The target is a universal stress protein from Burkholderiales: MYKRILVPVDGSDISEAALREACALAGEGGGEVRLVYVIDERAIVAGSEFGDMLGVEKAQADAAREILGRLAKNCQGAQTHLIETTSVGQGIGEAIVEEAREWGADLIVSGTHGRTGLRHLLMGSVAEGIVRSSTVPVLLVKA

The starting design is a 74-residue minibinder: MSEPRTVLVVRMDEDGLYFAEAEPDDPLSNPEPEKVTRAELREKIREFPDDTPVIYDTPRGFYIMSAEDFAALL

A model of the two together, with the target as the first chain:
């Protein structure tokens, strides 16, 4: 049974489905769920092109906290955690995997943007980054 | 040049467990996986390096993990 389940979220329907599955898994084993939202450093830089980096950073953090707070209501006892990509070139998937390592997660549950059908599993860039970088199991929830 | 790595595909459904070795570029394209018992699957998994990727296809979703982590489930 998984004891510490990390769930990256972005407010999309697929990330909400991932949270539902993670919460069910945690309930089965008495595990903990931590929701994470990643703020991409590149989005802060792009949004502040005209000189208000602090204001853009705050707006993104506020939006992220609102999403996390809303989603946490769907999973009793879930923790929320806001993280940023930390260095030049760090991908969102890498940031998620690093958080999993630091927290001691034993499962990452993520949504996928996979196509229907049995021949190919297509993943969004974040999900692909998680799978490529992860040292713990990853559950990709079907849409 | 990197070497191709074998990916293991395991599917669980009502009828049991199914196993296939797959190409890394197209891991879910195997149309006829071998039906195996849990014991047979345990034996097959042990023949691969611990870090061999496993795609474990379940009704909940696709678990992607190392062969070592998958063997712990068996």
């Amino acid at each position: 049974m998984y004891k510490r389940i990390l769930v990256p979220v972005d407010g999309s329907d697929i990330s909400e489905a991932a949270l539902r599955e993670a919460c069910a898994l945690a309930g089965e084993g008495g595990g903990e769920v931590r929701l994470v939202y990643v703020i991409d450093e590149r989005a802060i830089v792009a949004g502040s092109e005209f000189g208000d980096m602090l204001g853009v950073e705050k707006a993104q953090a506020d939006a992220a906290r609102e999403i996390l707070g809303r989603l946490a209501k769907n999973c009793q006892g879930a923790q929320t955690h806001l993280i940023e990509t930390t260095s030049v070139g760090q991908g969102i998937g890498e940031a998620i995997v690093e958080e999993a390592r630091e927290w001691g997660a034993d499962l990452i549950v993520s949504g996928t943007h996979g196509r229907t059908g049995l021949r190919h599993l297509l993943m969004g860039s974040v999900a692909e980054g998680i799978v490529r970088s992860s040292t713990v199991p990853v559950l990709l929830v079907k849409a | 040049m990197s070497e191709p790595r074998t990916v293991l595909v395991v599917r669980m459904d009502e009828d049991g467990l199914y196993f296939a070795e797959a190409e890394p570029d197209d891991p879910l394209s195997n149309p006829e996986p071998e039906k195996v018992t849990r014991a047979e699957l345990r034996e097959k998994i042990r023949e691969f390096p611990d870090d061999t990727p496993v795609i474990y296809d379940t009704p909940r979703g696709f678990y992607i993990m190392s062969a070592e982590d998958f063997a712990a489930l068996l």

The binder's fourth strand pairs with the target strand running from Val138 to Val141. Nearby on the target are Pro137, Lys142, Leu107, a helix bearing Glu21, Leu25 and Glu28, another bearing Val131, and a loop containing Leu118 and Leu121. All structures and binding outcomes here come from computation, not from experiment. Each step tests a mutation on the incumbent, the best design so far.

What does M65A do, given that the binder's Met65, on the fourth strand, rests against the target's Pro137?

Result: The design ranks worse. Ala65 still touches Pro137, but the binder's Tyr63 loses the target's Leu107, suggesting that methionine helps seat the strand.

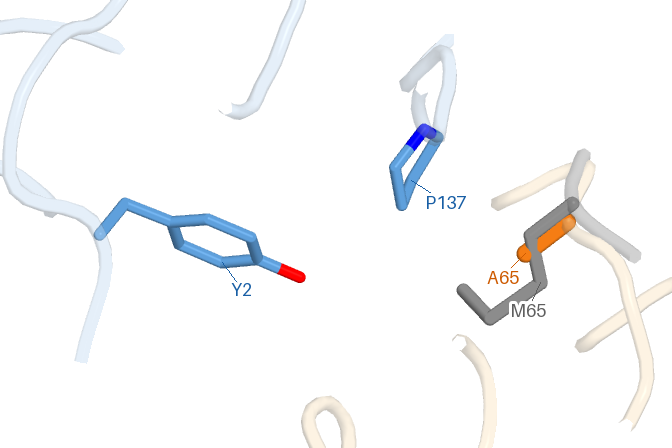
M65A beside the target's Tyr2 and Pro137, with the old side chain gray, the new one orange and target residues blue. Only one of the repeated predictions is pictured each time, with dashes for its possible hydrogen bonds; the text follows the consensus of the predictions, so the two can differ.

The binder's loop residue Arg60 lies against the target's Glu21, Leu25 and Leu139 and forms salt bridges with Glu21 and Glu28. How does R60M fare?

Result: The modelled interaction gets weaker. Met60 keeps only Leu139, probably because it matches much of arginine's length but has no charge to offer the glutamates.

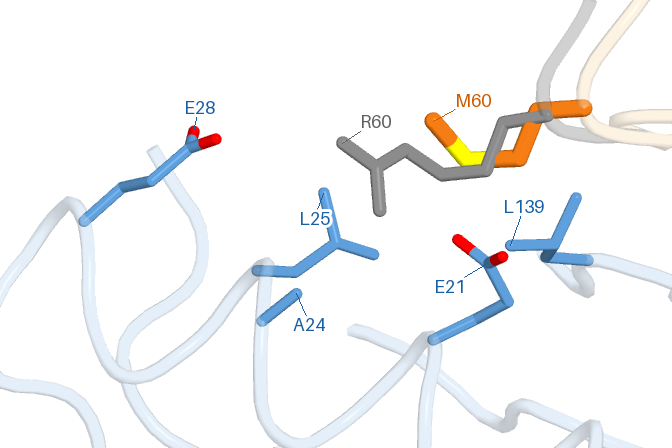
R60M with the target's Glu21, Leu25, Glu28 and Leu139.

On the fourth strand, the binder's Tyr63 covers the target's Leu107 and Leu139. What happens with Y63W?

Result: The rank is about the same, so tyrosine stays. Trp63 keeps both leucines and also reaches the target's Tyr2 and Leu25. The patch seems to accept a larger ring without rewarding it.

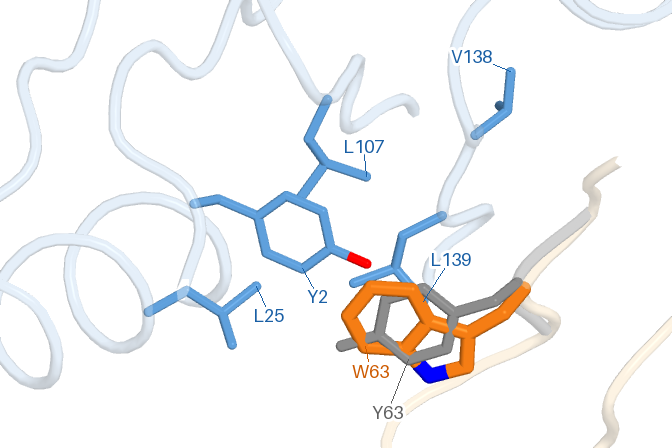
Y63W with the target's Tyr2, Leu25, Leu107 and Leu139.

Does D26P matter, in a binder loop where Asp26 only grazes the target's Arg119?

Result: The modelled interface holds level, and the incumbent stays. Pro26 has no lasting contact with the target, so the brush with Arg119 appears dispensable.

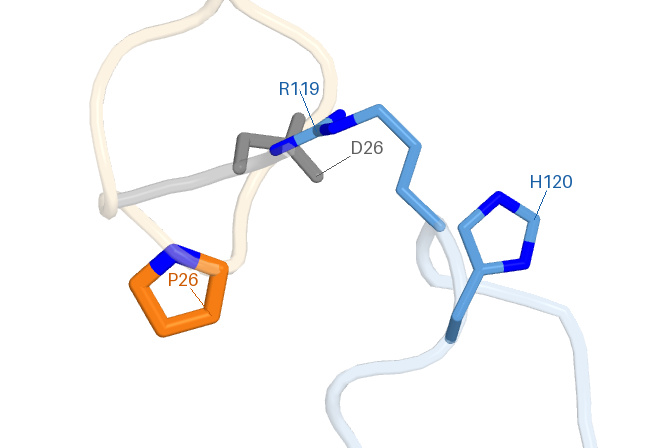
D26P near the target's Arg119 and His120.

What if R60L puts a branched hydrocarbon in place of the binder arginine that bridges the target's Glu21 and Glu28?

Result: The design is far inferior by the score. Leu60 makes a backbone hydrogen bond with the target's Lys142, but loses the salt bridges and the side-chain packing. It likely lacks both the charge and the reach for this spot.

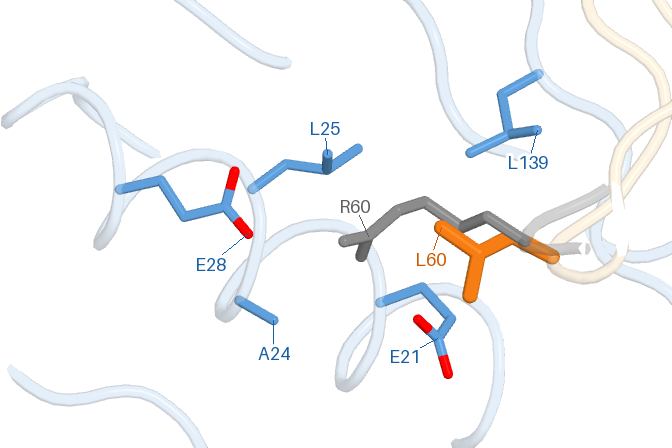
R60L with the target's Glu21, Leu25, Glu28 and Leu139.

How does M65Y fare, bringing a ring to where the binder's methionine meets the target's Pro137?

Result: The modelled interface deteriorates sharply, and no reliable binding pose emerges. Taken with the alanine result, this suggests a need for a flexible side chain of moderate size.

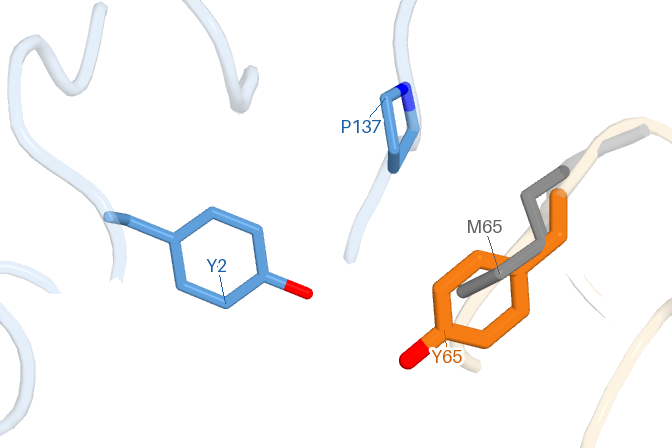
M65Y beside the target's Tyr2 and Pro137.

Asp69, in the binder's second helix, also leans on the target's Pro137. What follows when D69N removes its charge?

Result: The design ranks worse. Asn69 only skims the target's Thr135 and Pro137, while the binder's Pro27 and Ile55 pick up the target's Leu122. The binder may have shifted, though the contacts do not show why the charge matters.

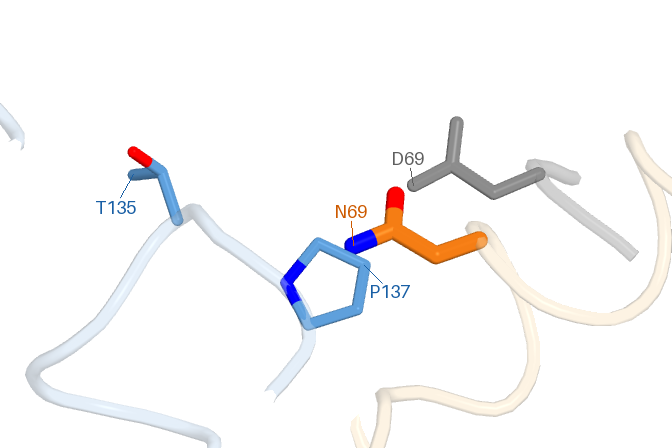
D69N with the target's Thr135 and Pro137.

What about D26L, a hydrophobic replacement for the binder aspartate that brushes the target's Arg119?

Result: The modelled interaction is essentially unchanged, and Asp26 stays. Like proline, leucine finds no steady partner on the target.

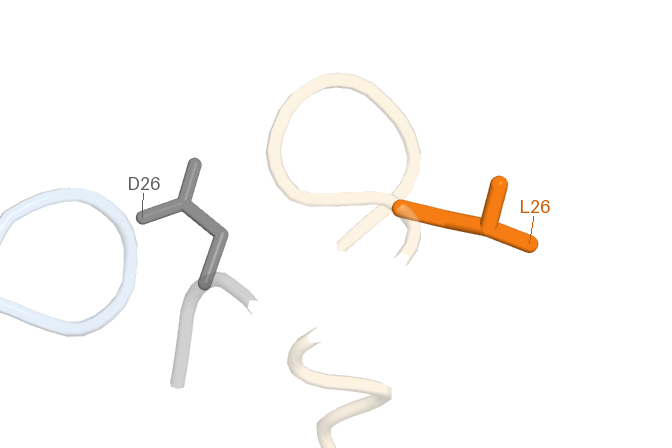
D26L, with the old binder laid onto the new pose and no target residue close enough to draw.

Next door in the binder loop, Asp25 has no steady contact with the target. What does D25G do?

Result: The modelled interface improves, and this design becomes the incumbent. Gly25 makes no steady contact either, so the contacts leave the gain unexplained. Glycine may let the loop adopt a more comfortable shape.

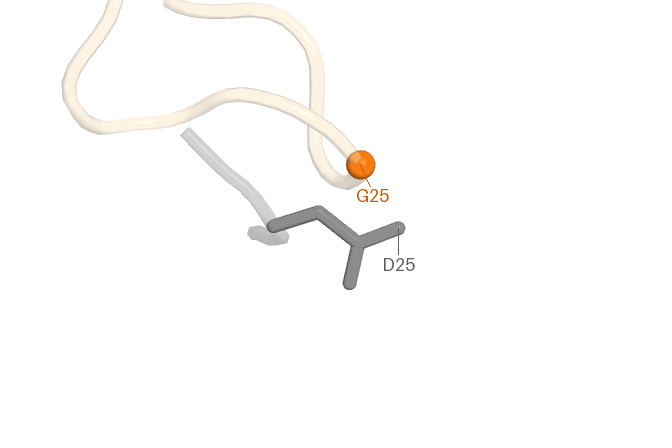
D25G, with no target residue close enough to draw.

The binder's Arg60 pairs with the target's Glu21 and Glu28. How does reversing its charge with R60E play out?

Result: The modelled interaction gets much weaker. The salt bridges vanish, and Glu60 sits close to the like charge of Glu21. Repulsion probably compounds the loss of attraction seen with methionine and leucine.

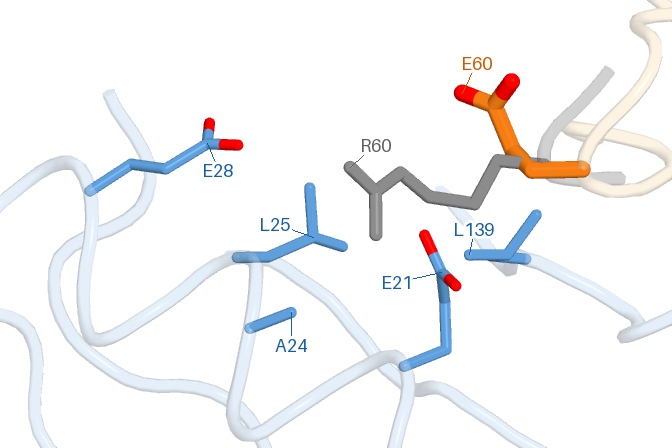
R60E with the target's Glu21, Leu25, Glu28 and Leu139.

The binder's loop residue Leu28 lightly touches the target's Leu118 and Arg119. What comes of swapping in its isomer with L28I?

Result: The design is inferior by the score. Ile28 has no steady hold on the target. Its branch next to the backbone may suit this loop poorly.

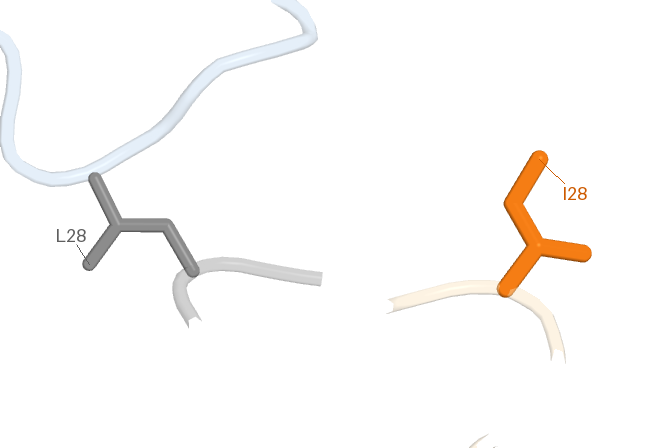
L28I, with the old binder laid onto the new pose and no target residue close enough to draw.

On the binder's first strand, Val9 sits against the target's Leu118. What is the effect of V9R?

Result: The modelled interface deteriorates. Arg9 makes no stable contact, presumably because a long, charged side chain is a poor partner for leucine.

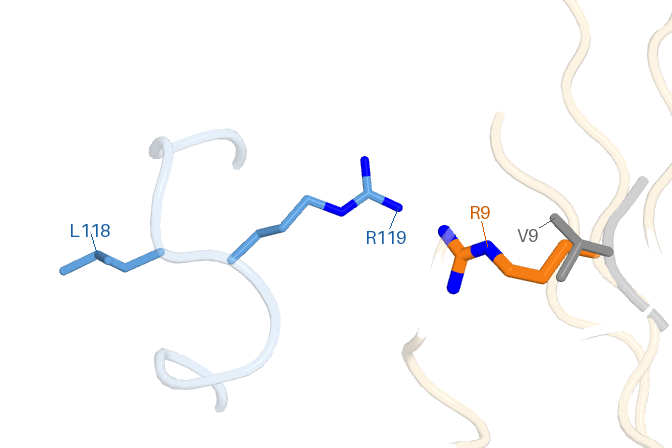
V9R near the target's Leu118 and Arg119.

What happens when Y63N puts a small amide where the binder's tyrosine covers the target's Leu107 and Leu139?

Result: The design ranks far worse, with no dependable placement on the target. Asparagine is probably too short and polar to cover leucines that tyrosine and tryptophan both reach.

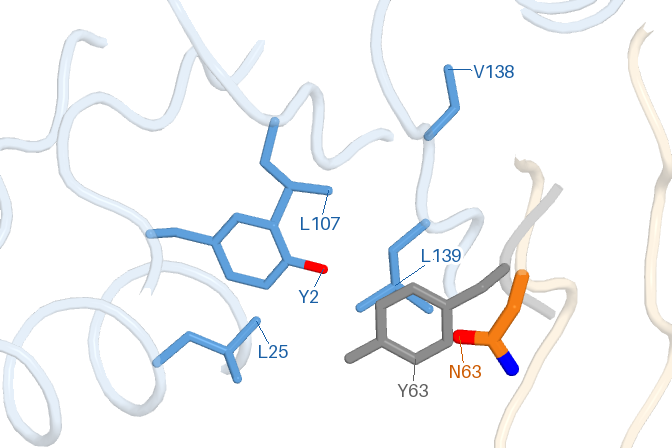
Y63N with the target's Tyr2, Leu25, Leu107 and Leu139.

How does L28F compare, enlarging the binder leucine that grazes the target's Leu118 and Arg119?

Result: The two designs are about even by the score, and leucine stays. Phe28 lacks steady contact just as Ile28 does, so lost contact alone cannot explain isoleucine's penalty.

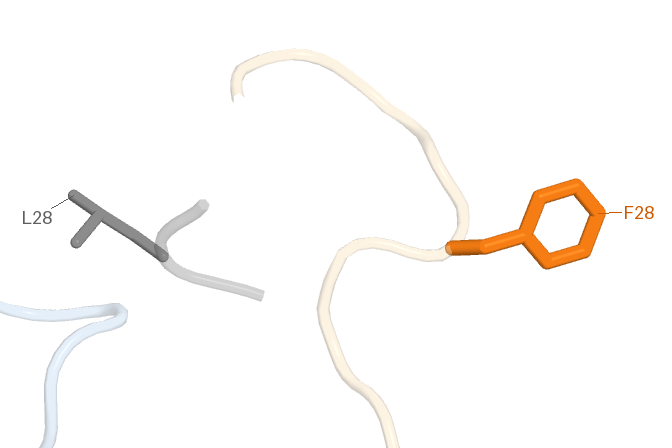
L28F, with the old binder laid onto the new pose and no target residue close enough to draw.

Ile64, on the binder's fourth strand, nestles against the target's Val131 and Leu140 and makes a backbone hydrogen bond with Val138. What does I64F bring?

Result: The modelled interaction gets stronger, and the mutation joins D25G in the incumbent. Phe64 keeps all those contacts and adds the target's Leu121. The ring appears to fill hydrophobic space that isoleucine leaves open.

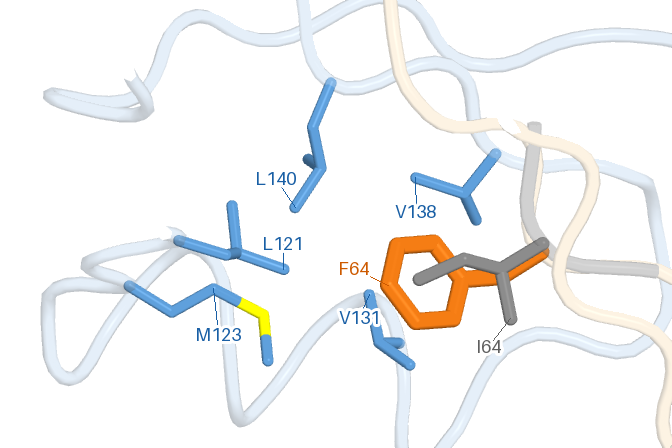
I64F among the target's Leu121, Met123, Val131, Val138 and Leu140.

Ile45, in the binder's first helix, makes no steady contact with the target. Does trimming it with I45V register?

Result: The rank hardly moves, and the mutation is dropped. Val45 does not engage the target either, which likely explains the indifference.

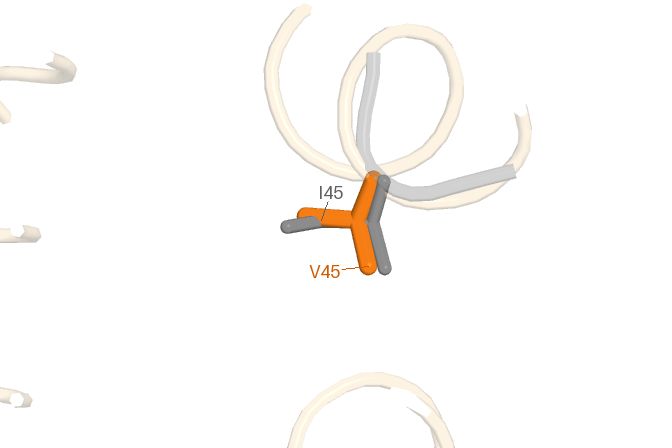
I45V, with no target residue close enough to draw.

Y63K offers a long chain with a charged tip in place of the binder's ring on the target's Leu107 and Leu139. How does it do?

Result: The modelled interface deteriorates badly, leaving no trustworthy pose. Lysine has more reach than asparagine, so the shared problem seems to be the loss of a broad, water-avoiding surface.

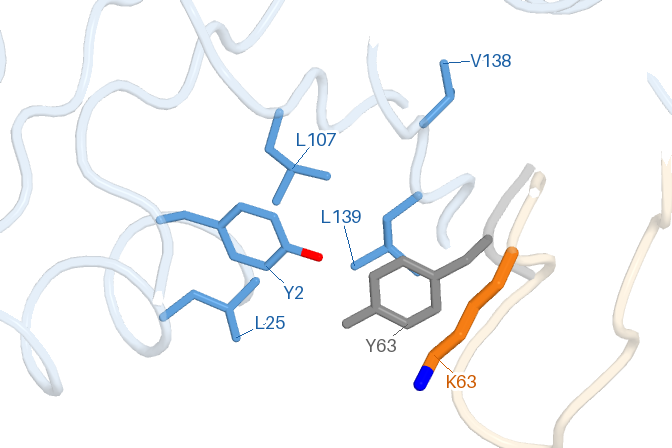
Y63K with the target's Tyr2, Leu25, Leu107 and Leu139.

What does L17F change on the binder's second strand, where Leu17 has no regular partner on the target?

Result: The design ranks about level with the incumbent, which is kept. Phe17 gains no partner, and the binder seems to tolerate the extra bulk.

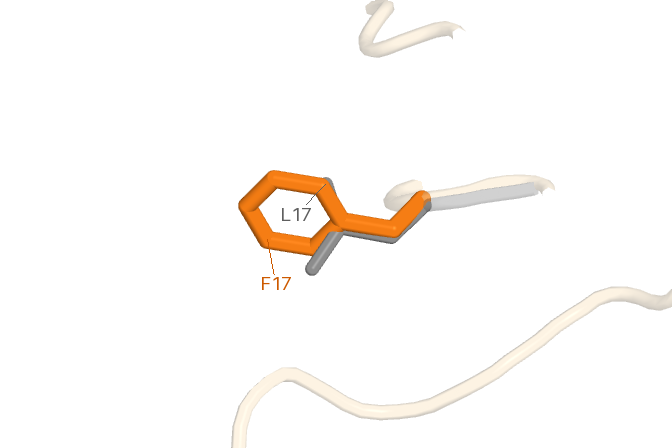
L17F, with no target residue close enough to draw.

Gly61, on the binder's fourth strand, lightly touches the target from Leu139 to Lys142. What happens when G61Y gives it a side chain?

Result: The design is far inferior by the score. Tyr61 lies on the target's Leu139, the binder's Phe62 gains the target's Leu122, and its Tyr63 hydrogen-bonds to the target's Tyr2. However, the binder's Leu28 and Ile55 both lose the target's Leu118, and Leu28 also loses Arg119. The ring probably pushes the binder out of position.

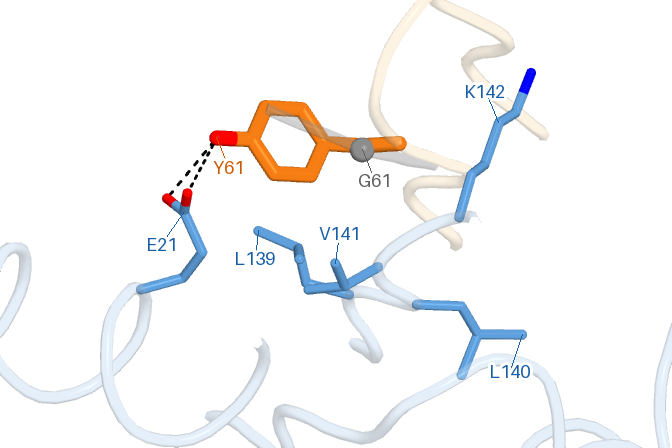
G61Y with the target's Glu21, Leu139, Leu140, Val141 and Lys142.

The best design overall carries D25G/I64F, ranks far better than the start and has a confidently predicted interface: MSEPRTVLVVRMDEDGLYFAEAEPGDPLSNPEPEKVTRAELREKIREFPDDTPVIYDTPRGFYFMSAEDFAALL

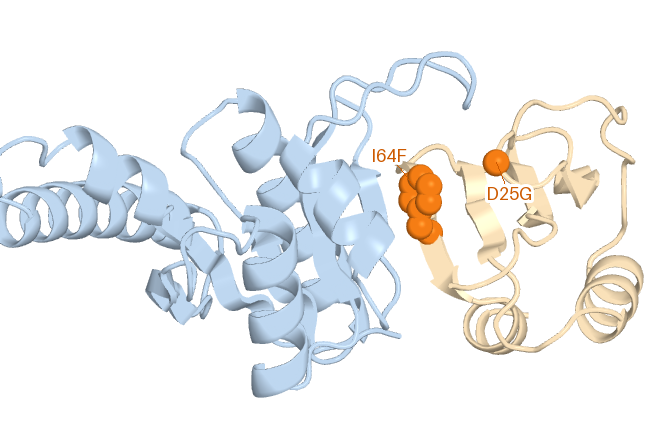
The final complex, with the target pale blue, the binder pale orange and the side chains that differ from the start as orange spheres.

For this target, the predictions favor a binder strand that pairs with the backbone at Val138 and Leu140 and carries aromatic side chains. The binder's Phe62 covers the target's Gly117, Leu118, Leu121 and Lys142, while its Phe64 meets Leu121, Val131 and Leu140. Binder position 63 needs a ring, tyrosine or tryptophan, over the target's Leu107 and Leu139. The binder's Met65 and Asp69 do better at the target's Pro137 than the replacements tried.

At the other end of the strand, the predictions favor arginine at binder position 60, facing the target's Glu21 and Glu28. The binder's Asp57 and Thr58 engage the target's Lys142, and its Pro27, Leu28 and Ile55 gather around the target's Leu118, though these roles are less well tested. Glycine is preferred to aspartate at binder position 25, for reasons the contacts do not reveal.

The binder changes to avoid, by these predictions, are a neutral or acidic residue at 60, a bulky one at 61, a small polar or charged one at 63, a tiny or aromatic one at 65, arginine at 9 and isoleucine at 28.